# Tuning a nanobody against nicotinate-nucleotide adenylyltransferase

The target is nicotinate-nucleotide adenylyltransferase from Flavobacteriaceae.

Target sequence: MKNYLKVFLLIGLTNLTIAQNDIAHLALPNPLVYNNSETILNSEYLTTVTNKEFPVNVQNLQNAVANYNIKTSDVYLSKIDSDYIVKFKQANNFITASYDKDGQLLTCQENYKSIKLPYVLSSKLIKEYPNWGIKKVDCEIQYTKDKQHSEIIYRVLINNKNKSKRIALTL

Starting nanobody, numbered sequentially along the chain: QWQLVESGGGLVQAGGSLRLSCTASGFTVSKAGTGWYRQTAGNEREWVAFIETDGDIDYADSVKGRFTISRDNAKNTVYLQMNSLKPEDTAVYYCAAEPSSYPGASWGQGTPVTVSS

Here is the predicted structure of the unmutated complex.
């Protein structure tokens, strides 16, 4: 028995968001909503941000963003040409997405905690900071519809005895 | 233009306390990760404390338990409460803001802190 994620959005007001570990799972483990369409509503976003090295729960959040239909929202006003801000959250991971009135995803700001650093970046880090240990790896992604790639930043805490550094790495 | 202005530095005896302030203009402090760094002459800037946009806080091991970072969104200000100060805490303290999805940071001018024995 799986819990379903409910996404709450306040347009022009403070956002209140509830997310659970089984969000994309609860659209179905057999995600028929995603598989019944010849097109995912915002498939360009997924093509841009897909990374097989991300944990499944991060990929599930990204899928939820791509398949979200703002026209089913309680706050949807078809006669108003405005952007819709939706926050998707699962544990300490979240995506803040904006959609136009037609359901086109305009932007995403994504924040992920405690994820695996890609090998190319970990190799670079080991060479530059030999004998430093990795304490924490967080990831930020900025997607904008008009770009061919997302902006992705890994923020890494490293330490060596009593010394600590906070480093930003990009691919 | 993003600007950061530090204040509250000065001379203090070992064991004493200081509270640093960093007031932001040109952006909302809750929309960027913000934190404190410090630098002694001839050394690289050392990270001290950081508060993320979601309120997640981290400290360097050398200050954990003695320093507290906090954010007042209404005043657009980040604070560093420094207790039980040691002479090795002597440095110029810098406030930094790191925009989401940008690897660089905006820096303040720095506020000097001297801890006498």
């Amino acid at each position: 028995m799986k819990n379903y994620l409910k996404v709450f959005l306040l347009i022009g007001l403070t956002n209140l968001t509830i997310a659970q570990n089984d969000i994309a799972h609860l659209a179905l483990p057999n995600p028929l909503v995603y598989n019944n369409s010849e097109t995912i509503l915002n498939s360009e976003y997924l093509t841009t941000v897909t990374n097989k090295e991300f944990p499944v729960n991060v990929q599930n959040l990204q899928n939820a963003v791509a398949n979200y239909n703002i026209k089913t929202s309680d706050v949807y006003l078809s006669k108003i040409d405005s952007d819709y801000i939706v926050k998707f959250k699962q544990a300490n991971n979240f995506i803040t997405a904006s959609y136009d009135k037609d359901g086109q995803l305009l932007t995403c700001q994504e924040n992920y905690k405690s994820i695996k650093l890609p090998y190319v970046l970990s190799s670079k880090l080991i060479k530059e900071y030999p004998n430093w240990g990795i304490k924490k790896v967080d990831c930020e992604i900025q997607y904008t519809k008009d770009k061919q790639h997302s902006e992705i930043i890994y923020r890494v805490l490293i330490n060596n005895k009593n010394k600590s550094k906070r480093i930003a790495l990009t691919l | 233009q993003w600007q950061l202005v530090e204040s509250g530095g000065g001379l203090v005896q070992a064991g004493g306390s200081l509270r640093l302030s960093c007031t932001a203009s040109g952006f909302t402090v809750s929309k960027a990760g913000t934190g404190w760094y410090r630098q002694t002459a001839g050394n690289e800037r050392e990270w001290v404390a950081f508060i993320e946009t979601d309120g997640d806080i981290d400290y360097a091991d050398s200050v954990k338990g003695r320093f507290t970072i906090s954010r007042d969104n209404a005043k657009n200000t980040v604070y560093l409460q420094m207790n039980s100060l040691k002479p090795e805490d002597t440095a110029v303290y810098y406030c930094a803001a790191e925009p989401s999805s940008y690897p660089g940071a905006s820096w303040g001018q720095g506020t000097p802190v001297t801890v006498s024995s």

Every structure and binding verdict here comes from prediction, and none has been measured.

## The CDR3 loop

Round 1 makes E98->Y + P103->V in the nanobody's CDR3, and the result is expected to be a much weaker binder than the start. Binder E98 forms salt bridges with the target's R155 and R166, while binder P103 rests against target I153 and T170. The variant has no reliable docked position. Tyrosine cannot replace a negative charge between two arginines, which is a plausible cause, though the valine may contribute too.

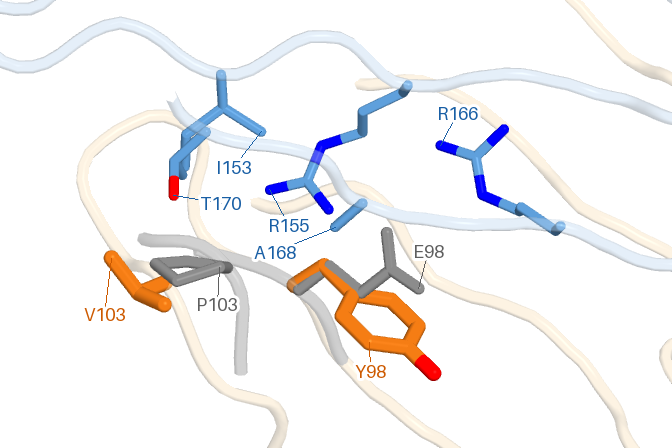
E98->Y + P103->V overlaid on the earlier pose near target I153, R155, R166 and T170, with old side chains in gray, new ones in orange and target residues in blue. The close-ups each come from a single predicted structure, whose polar contacts are dashed; a bond that most other predictions lack is treated as absent in the text.

Round 2 tries Y102->S + P103->Y, also expected to give a much weaker binder. In the start, binder Y102 makes a backbone hydrogen bond to target R155, and P103 covers target I153 and T170. With both replaced, the model cannot place the nanobody with confidence. Swapping a compact, rigid proline for tyrosine could alter both the loop's shape and its fit, but this pair alone cannot assign the blame.

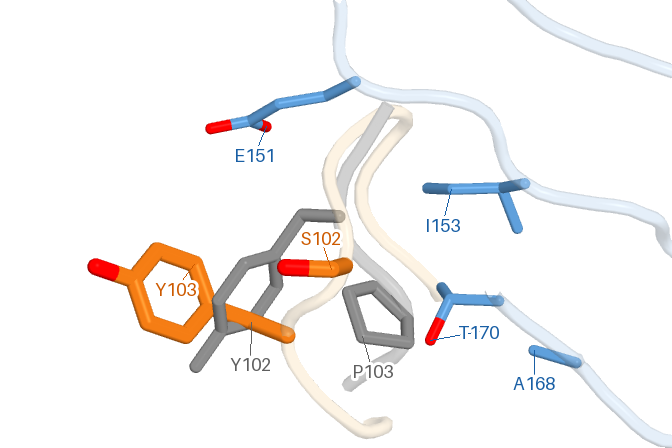
Y102->S + P103->Y beside target E151, I153, A168 and T170.

## CDR2 beside the target's F94 and K113

Round 3 brings F50->Y + D54->Y to CDR2, and the expectation is a much weaker binder. Binder F50 lies against target R166, while binder D54 touches target F94 and pairs with the positive charge of K113. No dependable pose emerges for the variant. It gives up a salt bridge and adds a hydroxyl to a packed ring, and either could be costly.

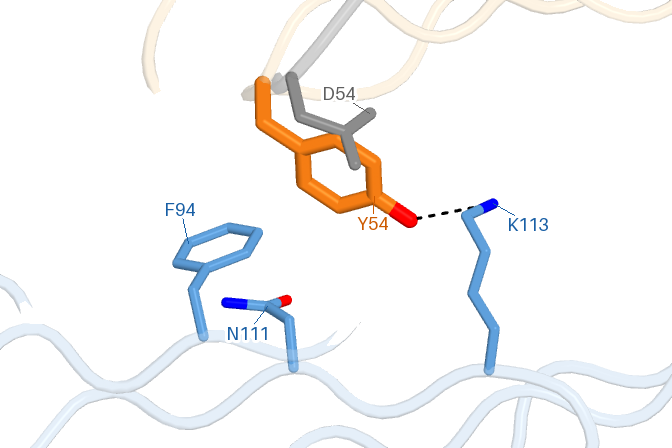
D54->Y with target F94, N111 and K113.

With T53->V + D54->L, round 4 is likewise expected to yield a much weaker binder. Binder T53 has no consistent contact with the target, whereas D54 has its salt bridge to target K113. Leucine might suit the neighboring target F94, but it offers the lysine no charge, and the docking becomes uncertain. Valine also removes a hydroxyl that could matter within the loop.

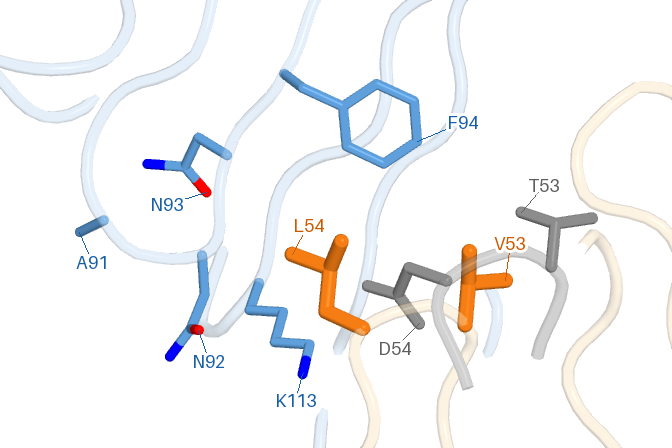
T53->V + D54->L near target N92, N93, F94 and K113.

## CDR3 along the target's I153 and R155

Round 5 makes Y102->S alone. This variant is expected to be a stronger binder, and it replaces the start as the best design so far. Binder S102 keeps the backbone hydrogen bond to target R155, so that contact needs no aromatic ring. The contacts do not explain why serine does better. Since the round 2 variant differs from this one only by P103->Y, that mutation accounts for the earlier drop.

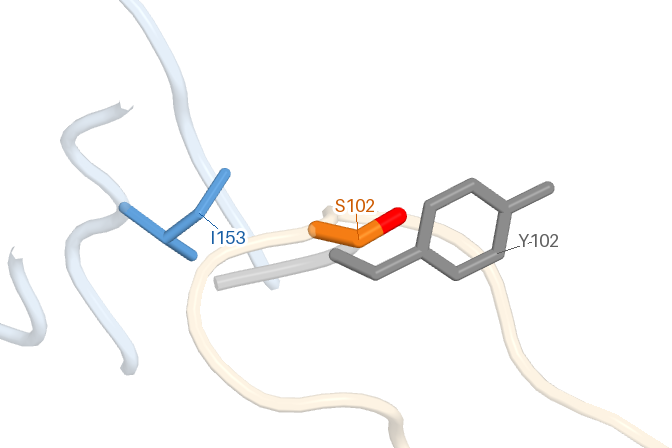
Y102->S next to target I153.

Round 6 adds F50->Y + P103->A to the S102 design, and a much weaker binder is expected. Binder F50 had been leaning on target R166, and binder P103 on target I153 and T170, but the variant finds no convincing placement. Alanine offers less surface and more backbone freedom than proline. F50->Y has now appeared in two poor variants, both times with a partner, so its own effect remains unresolved.

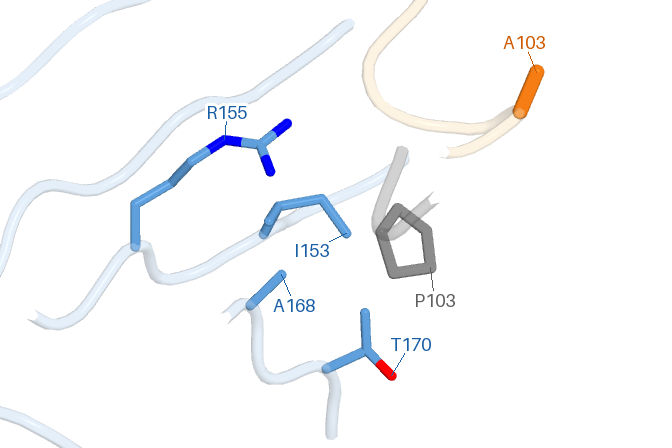
P103->A overlaid on the earlier pose, with target I153, R155, A168 and T170.

## CDR2 and the target's charged strands

In round 7, F50->G + D56->E is expected to make a much weaker binder than the best design so far. Glycine removes the ring that meets target R166. Glutamate keeps the charge that binder D56 uses to bridge target K113 and K136, but holds it one carbon farther out. Lost packing or a misplaced charge could explain the result, though there is no trustworthy pose to check.

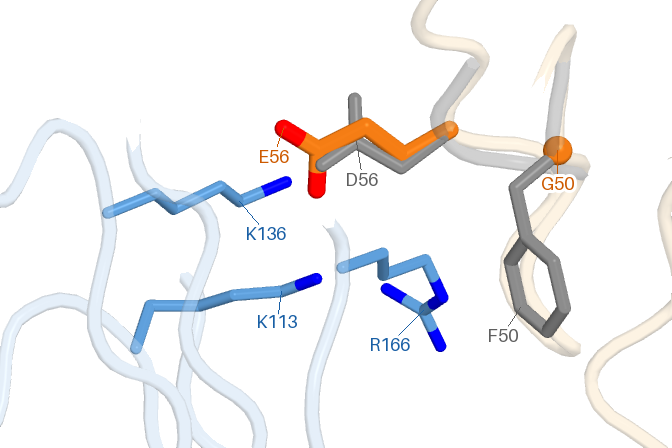
F50->G + D56->E overlaid on the earlier pose, with target K113, K136 and R166.

Round 8 tests the single mutation E52->H, and the variant is expected to be a much weaker binder. Binder E52 sits close to target D138, another negative charge, so a mostly neutral histidine might seem a relief. Yet in this background the nanobody no longer docks convincingly, and the contacts do not show why.

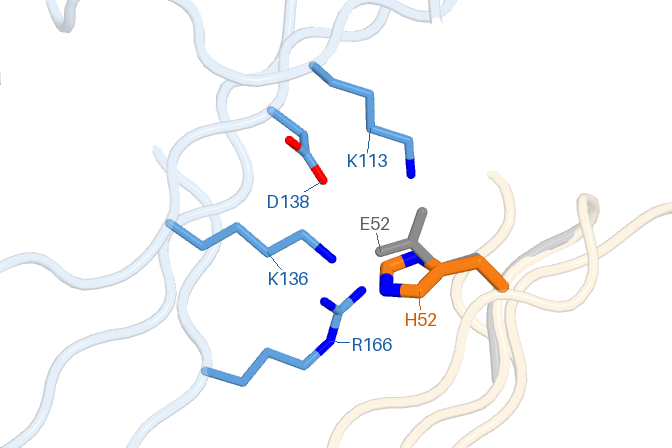
E52->H overlaid on the earlier pose, among target K113, K136, D138 and R166.

Round 9 combines F50->G + D54->S, again expected to produce a much weaker binder. Glycine cannot reproduce the ring's contact with target R166, and serine lacks the charge for a salt bridge to target K113. The variant's position is unresolved. All three substitutions of binder D54 have fared badly, which suggests that its charge matters, although each came with a second mutation.

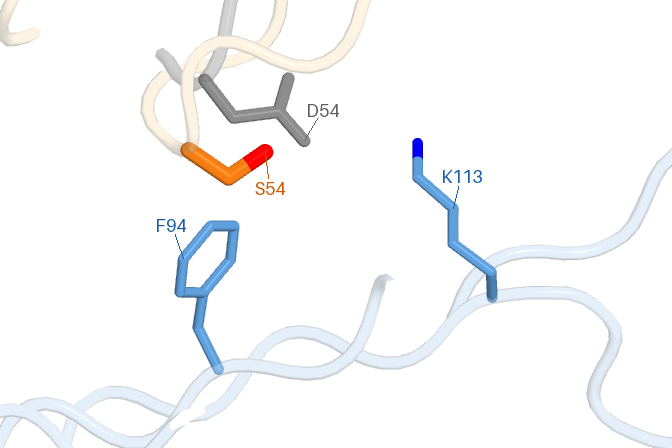
D54->S beside target F94 and K113.

## The CDR3 tip and the CDR2 contacts

Round 10 introduces S101->F + P103->F. The result is expected to be a stronger binder and becomes the best design so far, with S102 carried along. Binder S101 had a backbone hydrogen bond to target E140, and it touched target Q142 and hydrogen-bonded to that residue's backbone. F101 gives up the bond to Q142 but keeps the one to E140, and it spreads across target Q109, E110, N111, E140, I141 and Q142.

Binder F103 retains the contacts with target I153 and T170 and adds A168 and L169, while binder E98 loses its packing against target R155. Broader coverage probably explains the gain, since even polar side chains have carbon stems on which a ring can rest. This round does not separate the two phenylalanines.

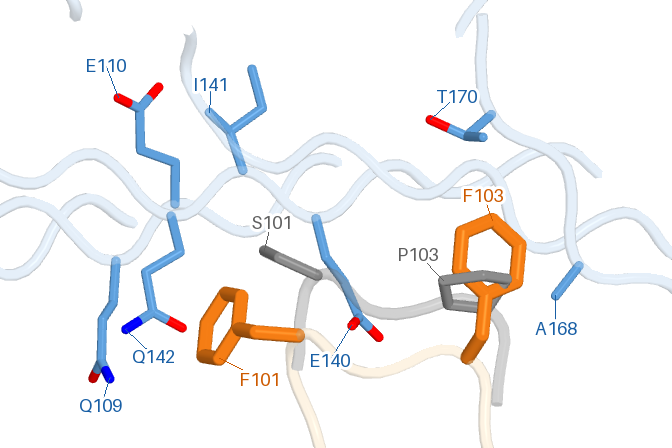
S101->F + P103->F with target Q109, E110, E140, I141, Q142, A168 and T170.

Round 11 changes only F101->N, and a weaker binder is expected. Binder N101 preserves the backbone hydrogen bond to target E140, still touches Q142 and gains a hydrogen bond to Q109. Most of the ring's wide footprint disappears, however. At this site, broad packing appears to be worth more than an added polar contact.

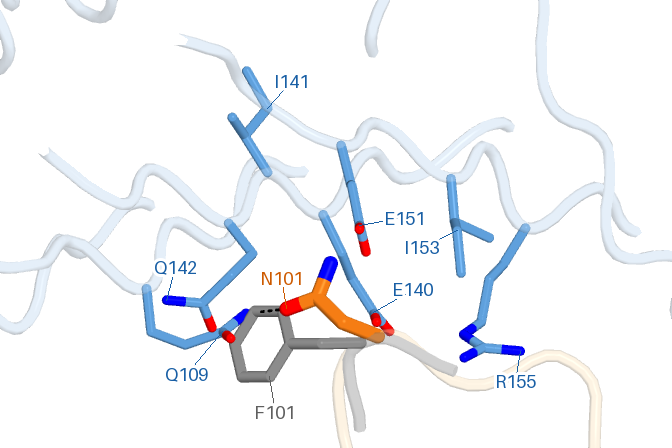
F101->N facing target Q109, E140, I141 and Q142.

Round 12 pairs D56->S + F101->R, and this design is expected to be a much weaker binder. Serine removes the charge that bridged target K113 and K136. Arginine could in principle pair with target E140, but it replaces a well-seated ring with a flexible, charged chain. The model settles on no clear arrangement, and either mutation could be responsible.

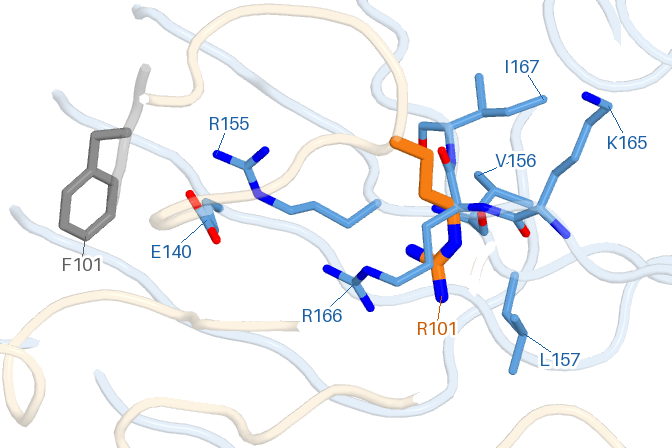
F101->R overlaid on the earlier pose, with target E140, R155, L157 and R166.

For D56->S + F103->Y in round 13, the expectation is a weaker binder. Binder S56 only grazes target K113, and the salt bridges to K113 and K136 are gone. Binder Y103 stays against target A168 and T170 but loses I153 and L169. Both sites give something up, apparently more than is gained by removing a negative charge near target D138.

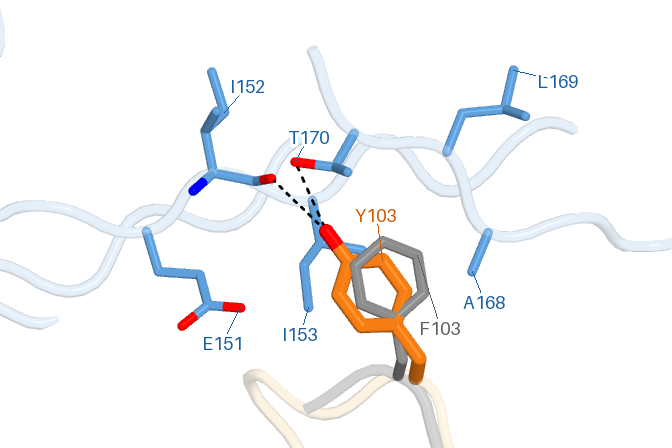
F103->Y near target I153, A168, L169 and T170.

Round 14 makes F50->K by itself, expected to leave a much weaker binder. The ring that lay against target R166 becomes a positively charged chain, and no credible pose remains. Here position 50 is clearly responsible. Lost packing is a likely reason, perhaps made worse by repulsion between lysine and arginine.

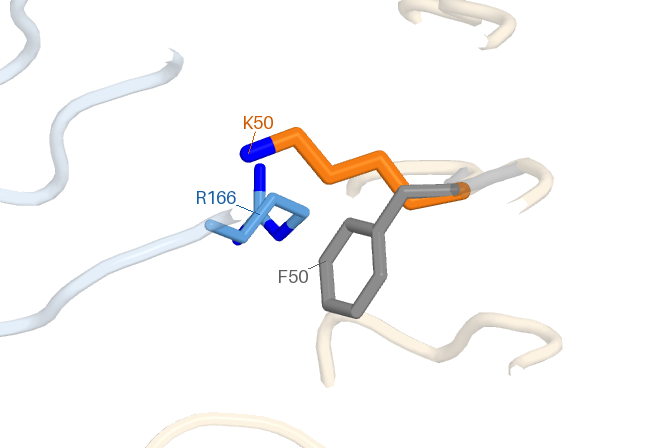
F50->K overlaid on the earlier pose beside target R166.

## Around the target's D138 and R155

Round 15 applies E52->H + F103->P. The variant is expected to be a stronger binder and takes over as the best design so far. Binder E52 had a salt bridge to target R166 but sat near the like charge of D138, whereas H52 only brushes target K136, D138 and R166. The restored P103 touches just target I153. Elsewhere, binder R45 gains a backbone hydrogen bond to target K165, binder E98 lies against target R155 again, and binder D56 no longer crowds target D138.

Both mutated residues make less contact, so the benefit may come from reduced repulsion and a small resettling of the interface. This design differs from the round 8 variant only in having F101 instead of S101. The phenylalanine therefore makes a large predicted difference when H52 is present.

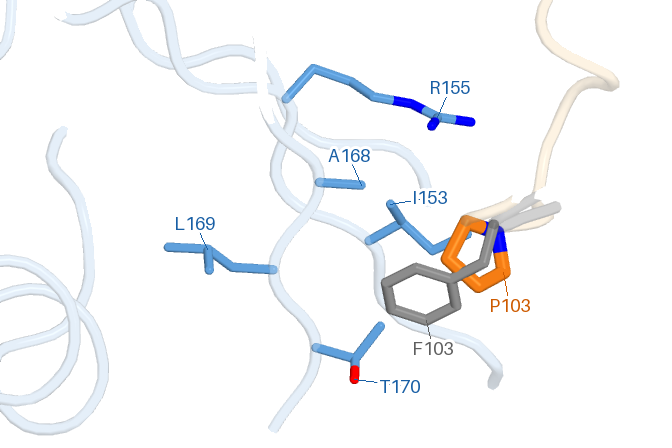
F103->P with target I153, R155, A168, L169 and T170.

Round 16 tries E98->Q + F101->N, and the outcome is expected to be a much weaker binder. Glutamine has roughly the shape of binder E98 but lacks the charge for its salt bridges to target R155 and R166. Asparagine removes the ring covering target Q109, E140, I141 and Q142, and the variant cannot be placed reliably. F101->N alone cost less in round 11, hinting that the charge matters too, though the backgrounds differ.

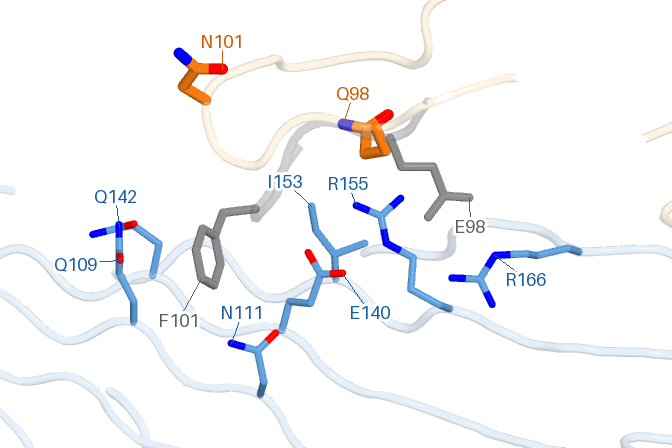
E98->Q + F101->N overlaid on the earlier pose, with target Q109, E140, Q142, R155 and R166.

## The whole interface

The best design overall comes from round 15 and carries E52->H + S101->F + Y102->S relative to the start. It is expected to be a much stronger binder than the starting nanobody, and its interface is predicted with confidence.

Final sequence: QWQLVESGGGLVQAGGSLRLSCTASGFTVSKAGTGWYRQTAGNEREWVAFIHTDGDIDYADSVKGRFTISRDNAKNTVYLQMNSLKPEDTAVYYCAAEPSFSPGASWGQGTPVTVSS

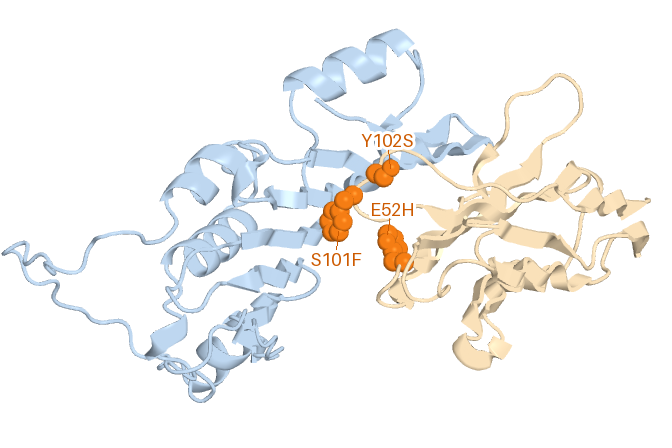
The final complex, with the target in pale blue, the binder in pale orange and the side chains that differ from the start as orange spheres.

The predictions favor a binder that meets this target's lysines and arginines with acidic side chains. Binder E98 pairs with target R155 and R166, binder D54 with target K113, and binder D56 with target K113 and K136. Every variant altering one of these acids fares worse, although each also carries another mutation. The binder's E44, D58 and D61 add salt bridges to target K165, K136 and K135 respectively, and its W47 covers target L157 and S164 through R166, but none of these is varied.

The predictions also favor phenylalanine at binder position 50, against target R166, and at 101, across target Q109 and E140 through Q142. A small serine suits binder position 102, where the contact with target R155 is a backbone hydrogen bond. Proline or phenylalanine can serve at 103, and histidine at 52 is favored only in the design that also has F101.

The changes to avoid, on these predictions, are neutralizing the acids that face positive target residues, putting lysine or glycine at binder position 50, placing tyrosine at 103, and trading the ring at 101 for a polar side chain.